User: The target is a tail fiber assembly protein from Pseudomonadota.

Target sequence: MPDDFDGEPGKARYDGSQWVPYADLGAAKANNQATRDTLLVVAALRIAPLQDASDLGTATDADVATLKAWKQYRVAVSRVDLSSTDIMWPIPPA

Starting binder: MSEETREFMREVERIERMFREVKGGDYSEVFRAILEAAKKFLSRRNYEMMASVVEKYRNSPAAGKIASAFIENLADMAREMAQ

Backbone model:
Amino acid sequence: MPDDFDGEPGKARYDGSQWVPYADLGAAKANNQATRDTLLVVAALRIAPLQDASDLGTATDADVATLKAWKQYRVAVSRVDLSSTDIMWPIPPA
Amino acid sequence: MSEETREFMREVERIERMFREVKGGDYSEVFRAILEAAKKFLSRRNYEMMASVVEKYRNSPAAGKIASAFIENLADMAREMAQ
């Protein structure tokens, strides 16, 4: 237990690699939520026109493949465990 | 490539330089530039969705990650318009 946590046991927890204070864990979770919200917006921006093309029957084969990839990405992002200390964010489609 | 697409690419490149030069974790000018580009080159709905995230999180310790993600997406969109 690092001495700089006010000297009180229980003010920190182990994240699998290092001791972190509880306040830092709360900030990490809030940061992770901000990141997830941002990536969900990015996915929404990319999906909307492709979904419109699909609905109108004018989507190309490339549009369909790209739409599927962005939807898979959005699902993966939505399922990220925000309380995890070592998040591997999904990689957006190319 | 259209002049509008060329302008979008130049603006994204300018924002990327601004992002690299941020000091002290203050991304305010980067977010302003991101939203100006979104307002000018993207749909109103796209601009509004990005603006809502910026409004909610611009003072977050995650601000750098947020800016980076938006810049990367703008860059990708600009390149796609150029092709």

Model: All structures here, and all verdicts on whether a mutation helps, harms or preserves binding, are computed rather than measured.

User: What does V to Q at position 53 of the binder do?

Model: V53, on helix 3, rests against the target's T38 and V41. The variant is predicted to bind worse, so the start remains the working design. Glutamine touches D37 and V41, while the binder's N73 and M77 lose contacts with target R46. A compact, nonpolar side chain probably suits this spot better.

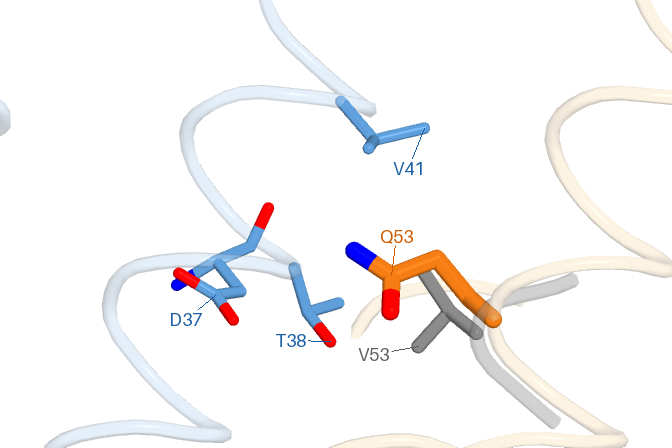
V to Q at position 53, with the old side chain gray, the new one orange and target D37, T38 and V41 blue. Each close-up shows one of several predicted models, with close polar atoms joined by dashes; the text counts only contacts that most of the models share.

User: And M to V at position 49?

Model: M49, also on helix 3, lies across the target's V41, A44 and L45. Predicted affinity decreases sharply. The variant cannot be placed reliably on the target, but short, branched valine may lack the reach to cover this hydrophobic patch.

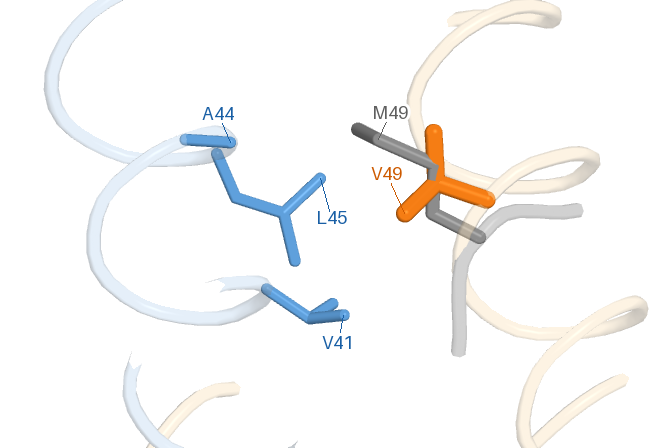
M to V at position 49, with target V41, A44 and L45.

User: What about M to R at position 77 with E to H at position 80?

Model: Both sit on helix 4 and meet target R46, M77 by packing and E80 through a salt bridge. The modelled interface deteriorates. R77 hydrogen-bonds to the backbone of target L45, and H80 finds no lasting partner. Removing an acid and adding a positive charge near R46 is a plausible cause, though the mutations cannot be separated.

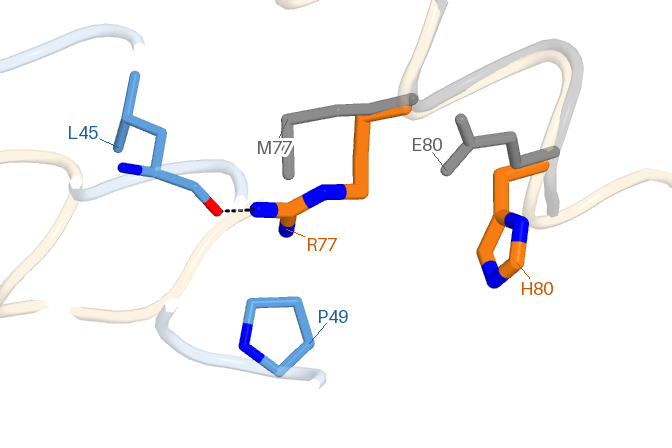
M to R at position 77 and E to H at position 80, with the old binder laid onto the new pose beside target L45 and P49.

User: How does N to A at position 73 fare?

Model: N73, on helix 4, touches the target's V42 and hydrogen-bonds to its R46. This variant is predicted to bind better and becomes the working design. Alanine keeps the V42 contact without the hydrogen bond. Its preference for helices and its nonpolar fit against valine may outweigh that loss.

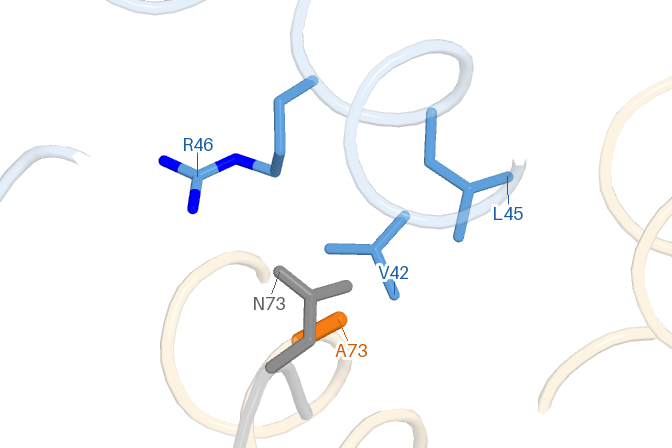
N to A at position 73, with target V42, L45 and R46.

User: What happens with Y to E at position 57 and A to H at position 62?

Model: Y57, on helix 3, lies against the target's A34 and D37 and hydrogen-bonds to D37. A62, in the following loop, only grazes target N31, A34 and T35. The pair is expected to reduce affinity greatly. The binder adopts another pose, with E57 forming a salt bridge to target R46 and H62 meeting target L45. Repulsion between E57 and D37 could disfavor the original pose, as could the bulk of histidine.

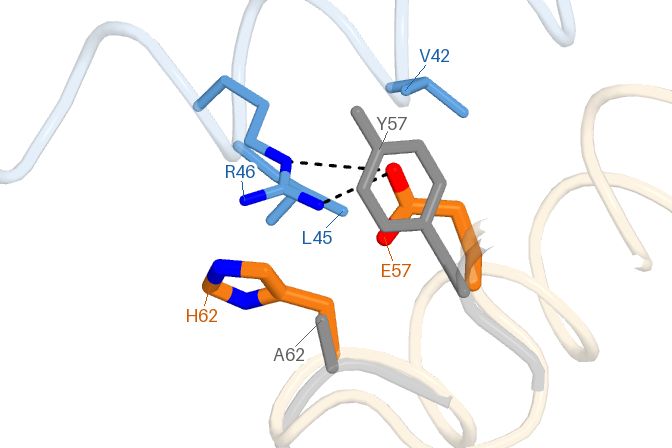
Y to E at position 57 and A to H at position 62, with the old binder laid onto the new pose beside target V42, L45 and R46.

User: And K to L at position 56 with F to V at position 70?

Model: K56, on helix 3, forms a salt bridge with target D37, and F70, on helix 4, covers target T38, V41 and V42. The variant is far less likely to bind, by the model. No trustworthy pose emerges. Losing the charge pair, the broad aromatic surface or both could be responsible.

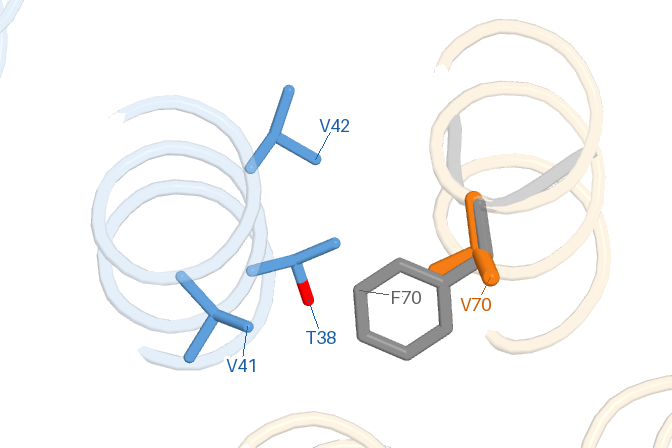
F to V at position 70, with the variant laid onto the earlier pose beside target T38, V41 and V42.

User: What does G to D at position 24 do?

Model: G24 sits in a loop with no persistent target contact. Predicted affinity is essentially unchanged, and the working design keeps glycine. Aspartate finds no partner either, which probably explains the indifference.

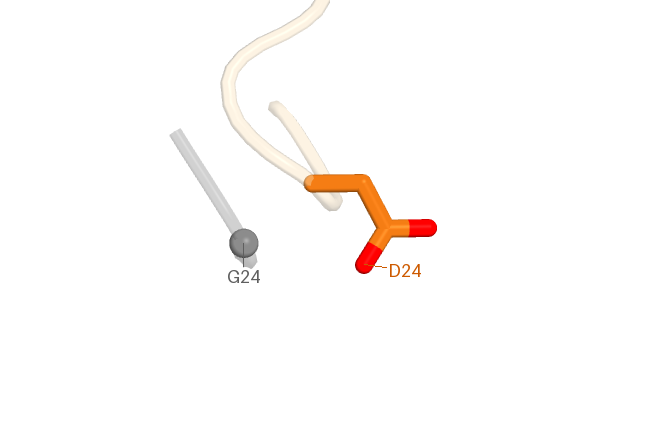
G to D at position 24, with no target residue near enough to draw.

User: How about P to Y at position 61 with M to E at position 77?

Model: P61, in the loop between helices 3 and 4, touches target N31, while M77 now lies against target L45 and R46. The modelled interface deteriorates badly. Y61 reaches target A27 and N31, and E77 forms a salt bridge with R46, but the binder's I66 leaves target T38. The new contacts may not repay the lost packing at L45 and T38, though neither mutation can be blamed alone.

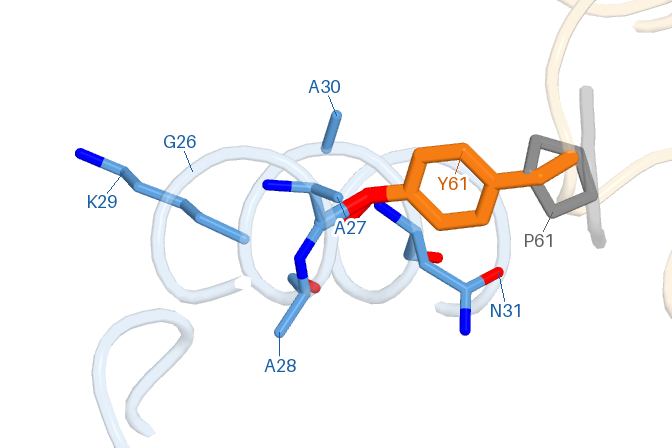
P to Y at position 61, with target residues G26 through N31.

User: And P to G at position 61 with E to D at position 80?

Model: P61 touches target N31, and E80 pairs with target R46. Predicted affinity increases, and both mutations join the working design. The backbones of G61 and neighboring A62 now hydrogen-bond to N31, while D80 preserves the salt bridge. A more flexible loop may settle better against N31, although the shorter acid could also contribute.

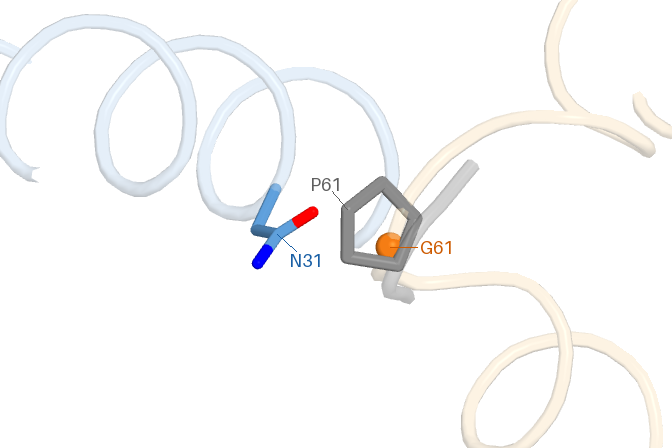
P to G at position 61, with target N31.

User: What about Y to E at position 57 with A to I at position 69?

Model: Y57 now spans the target's Q33, A34 and D37, still hydrogen-bonding to D37. A69, on helix 4, just brushes target T38 and V42. The variant is predicted to bind worse. I69 meets target T38 and L39, but E57 retains only A34, and the binder's G61 loses its hydrogen bond to N31. Swapping the ring for an acid near D37 is the suspected cost, though this pair does not isolate it.

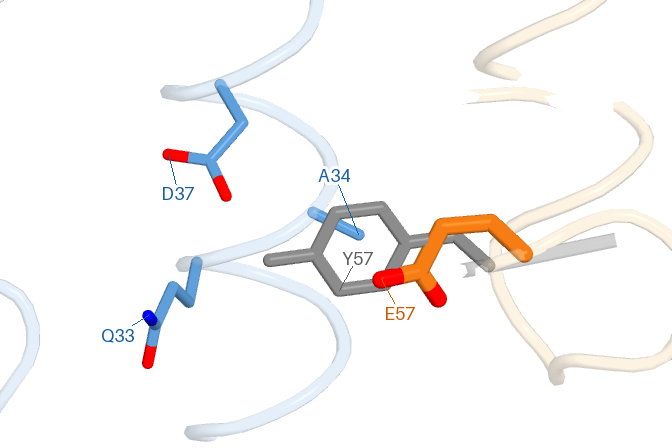
Y to E at position 57, with target Q33, A34 and D37.

User: What does V to Q at position 53 do in this working design?

Model: V53 still contacts the target's T38 and V41. The mutation is expected to reduce affinity. Glutamine keeps both, adds D37 and hydrogen-bonds to T38, so the contacts alone do not explain the result. Partly burying a polar amide may cost more than the bond returns.

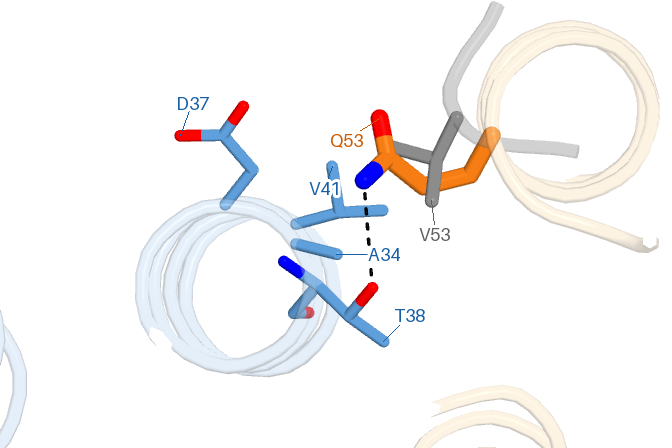
V to Q at position 53, with target A34, D37, T38 and V41.

User: And M to Y at position 49?

Model: M49 currently leans on the target's V41 and A44. The variant is less likely to bind, by the model. Tyrosine touches the same residues, while the binder's K56 gains a salt bridge to target D37 and G61 loses its bond to target N31. The cause is unclear, but a rigid ring may fit less comfortably than flexible methionine.

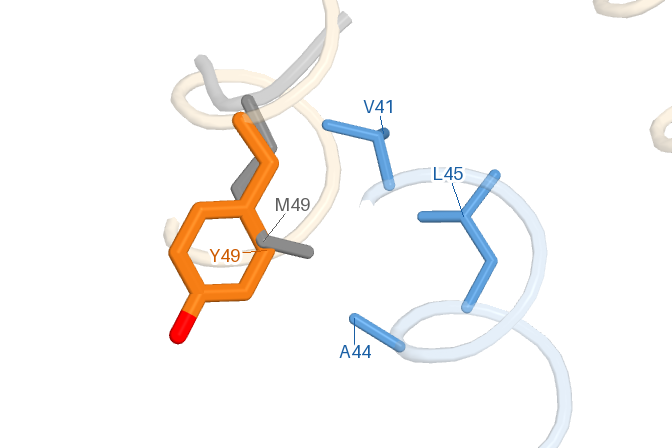
M to Y at position 49, with target V41, A44 and L45.

User: How does I to M at position 66 turn out?

Model: I66, on helix 4, makes only glancing contact with the target's A34 and T38. The modelled interface improves, and M66 enters the working design. Methionine settles against T38, although the binder's A62 loses its backbone bond to target N31. The longer, unbranched chain probably reaches a surface that isoleucine only skims.

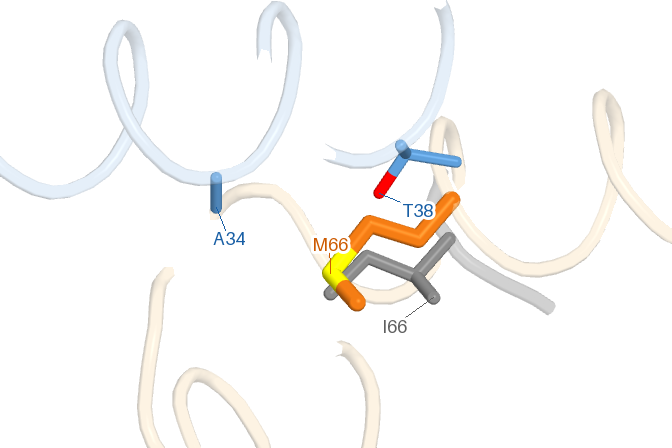
I to M at position 66, with target A34 and T38.

User: What about A to I at position 69 alone?

Model: A69 lies at the fringe of the target's T38, L39 and V42. Predicted affinity stays about level, so alanine remains. Isoleucine nestles against T38 and L39, while the binder's A62 regains its bond to target N31 and M77 meets target R46. These additions bring no clear benefit, but the tolerance suggests that E57 causes the loss when the two are paired.

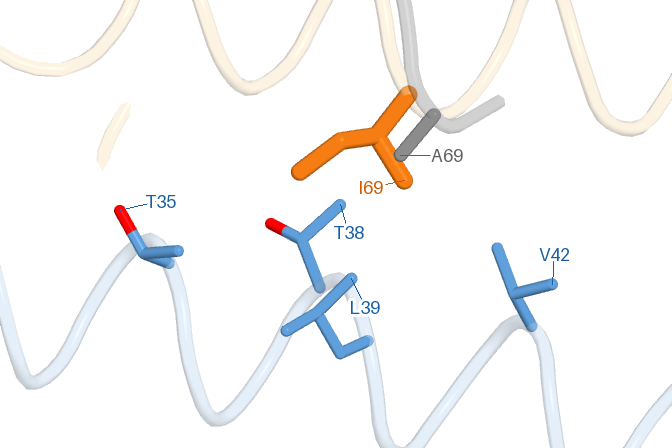
A to I at position 69, with target T35, T38, L39 and V42.

User: And Y to Q at position 57?

Model: Y57 covers the target's Q33, A34 and D37, with its hydrogen bond to D37. The variant is predicted to bind much worse. Glutamine holds on to A34 alone. Since it is neutral, repulsion cannot be the whole story at this position, and tyrosine's ring and hydroxyl probably matter in their own right.

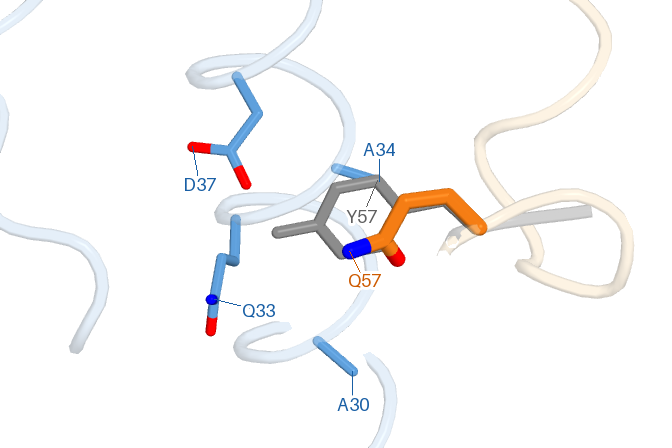
Y to Q at position 57, with target A30, Q33, A34 and D37.

User: With M66 in place, what does V to Q at position 53 do?

Model: V53 now sits against the target's D37 and T38. Predicted affinity decreases. Glutamine adds target V41 and a hydrogen bond to T38, but the binder's M49 loses V41 and Y57 loses target Q33. Across these backgrounds, the longer polar chain seems to fit less well than valine.

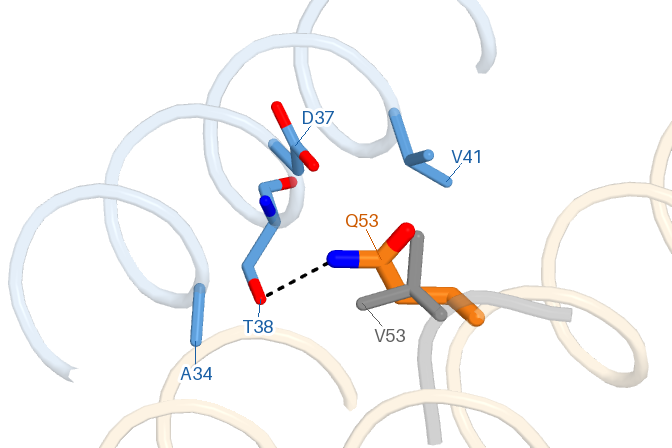
V to Q at position 53, with target A34, D37, T38 and V41.

User: How about N to Q at position 46 with M to I at position 50?

Model: The binder's N46 and M50, on helix 3, both touch target L45. The variant is predicted to bind about equally well and is not carried forward. Both replacements keep that contact, so these positions appear to accept conservative changes, at least together.

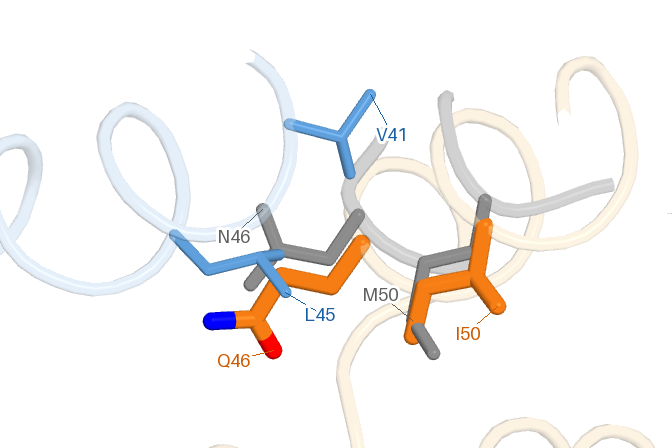
N to Q at position 46 and M to I at position 50, with target V41 and L45.

User: And A to D at position 62?

Model: A62 rests on target N31. The mutation is expected to reduce affinity. Aspartate keeps that contact and adds a hydrogen bond to target T35, so the contacts offer no obvious explanation. Stripping water from a charged group may be the cost.

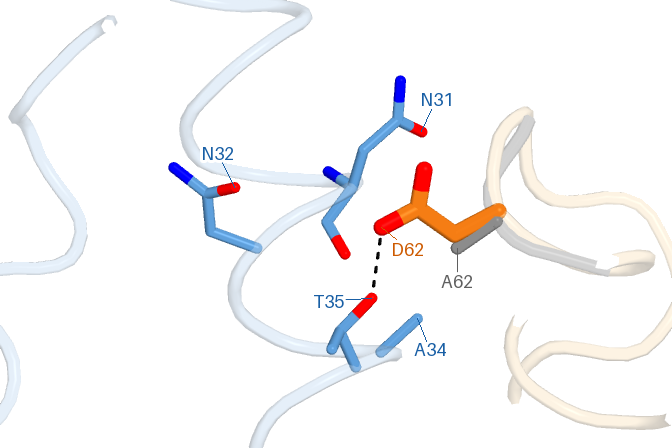
A to D at position 62, with target N31, N32, A34 and T35.

User: Which design is best overall, and what does this target want?

Model: The best carries P to G at position 61, I to M at position 66, N to A at position 73 and E to D at position 80. It is predicted to bind far better than the start, with a confidently modelled interface.

Final binder: MSEETREFMREVERIERMFREVKGGDYSEVFRAILEAAKKFLSRRNYEMMASVVEKYRNSGAAGKMASAFIEALADMARDMAQ

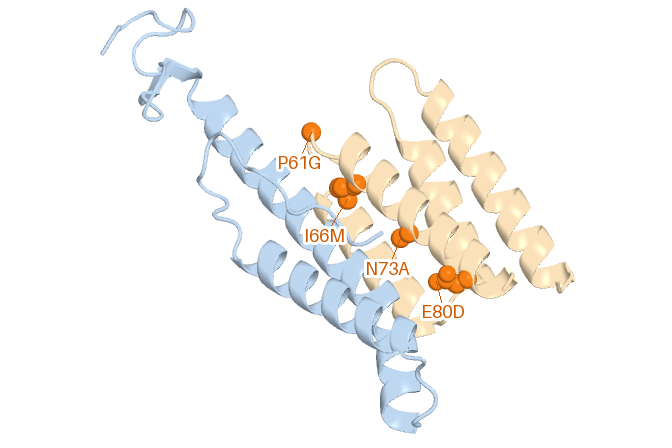
The final complex, with the target pale blue, the binder pale orange and side chains that differ from the start as orange spheres.

The predictions favor mostly nonpolar cover along the target's helical face from A34 to L45, with polar partners for its N31, D37 and R46. On the binder, the clearest preferences are tyrosine at 57, flexible methionines at 49 and 66, compact valine at 53 and small alanine at 73. Paired mutations give less direct support to aromatic F70, hydrophobic M77, glycine at 61 offering its backbone to N31, and an acid at 80, which joins the binder's D76 in pairing with R46.

They disfavor replacing Y57 with glutamine or glutamate, valine or tyrosine at 49, glutamine at 53, aspartate at 62 and, more tentatively, either charge at 77. On this surface, a side chain of fitting size and character tends to do more for predicted affinity than an extra side-chain hydrogen bond.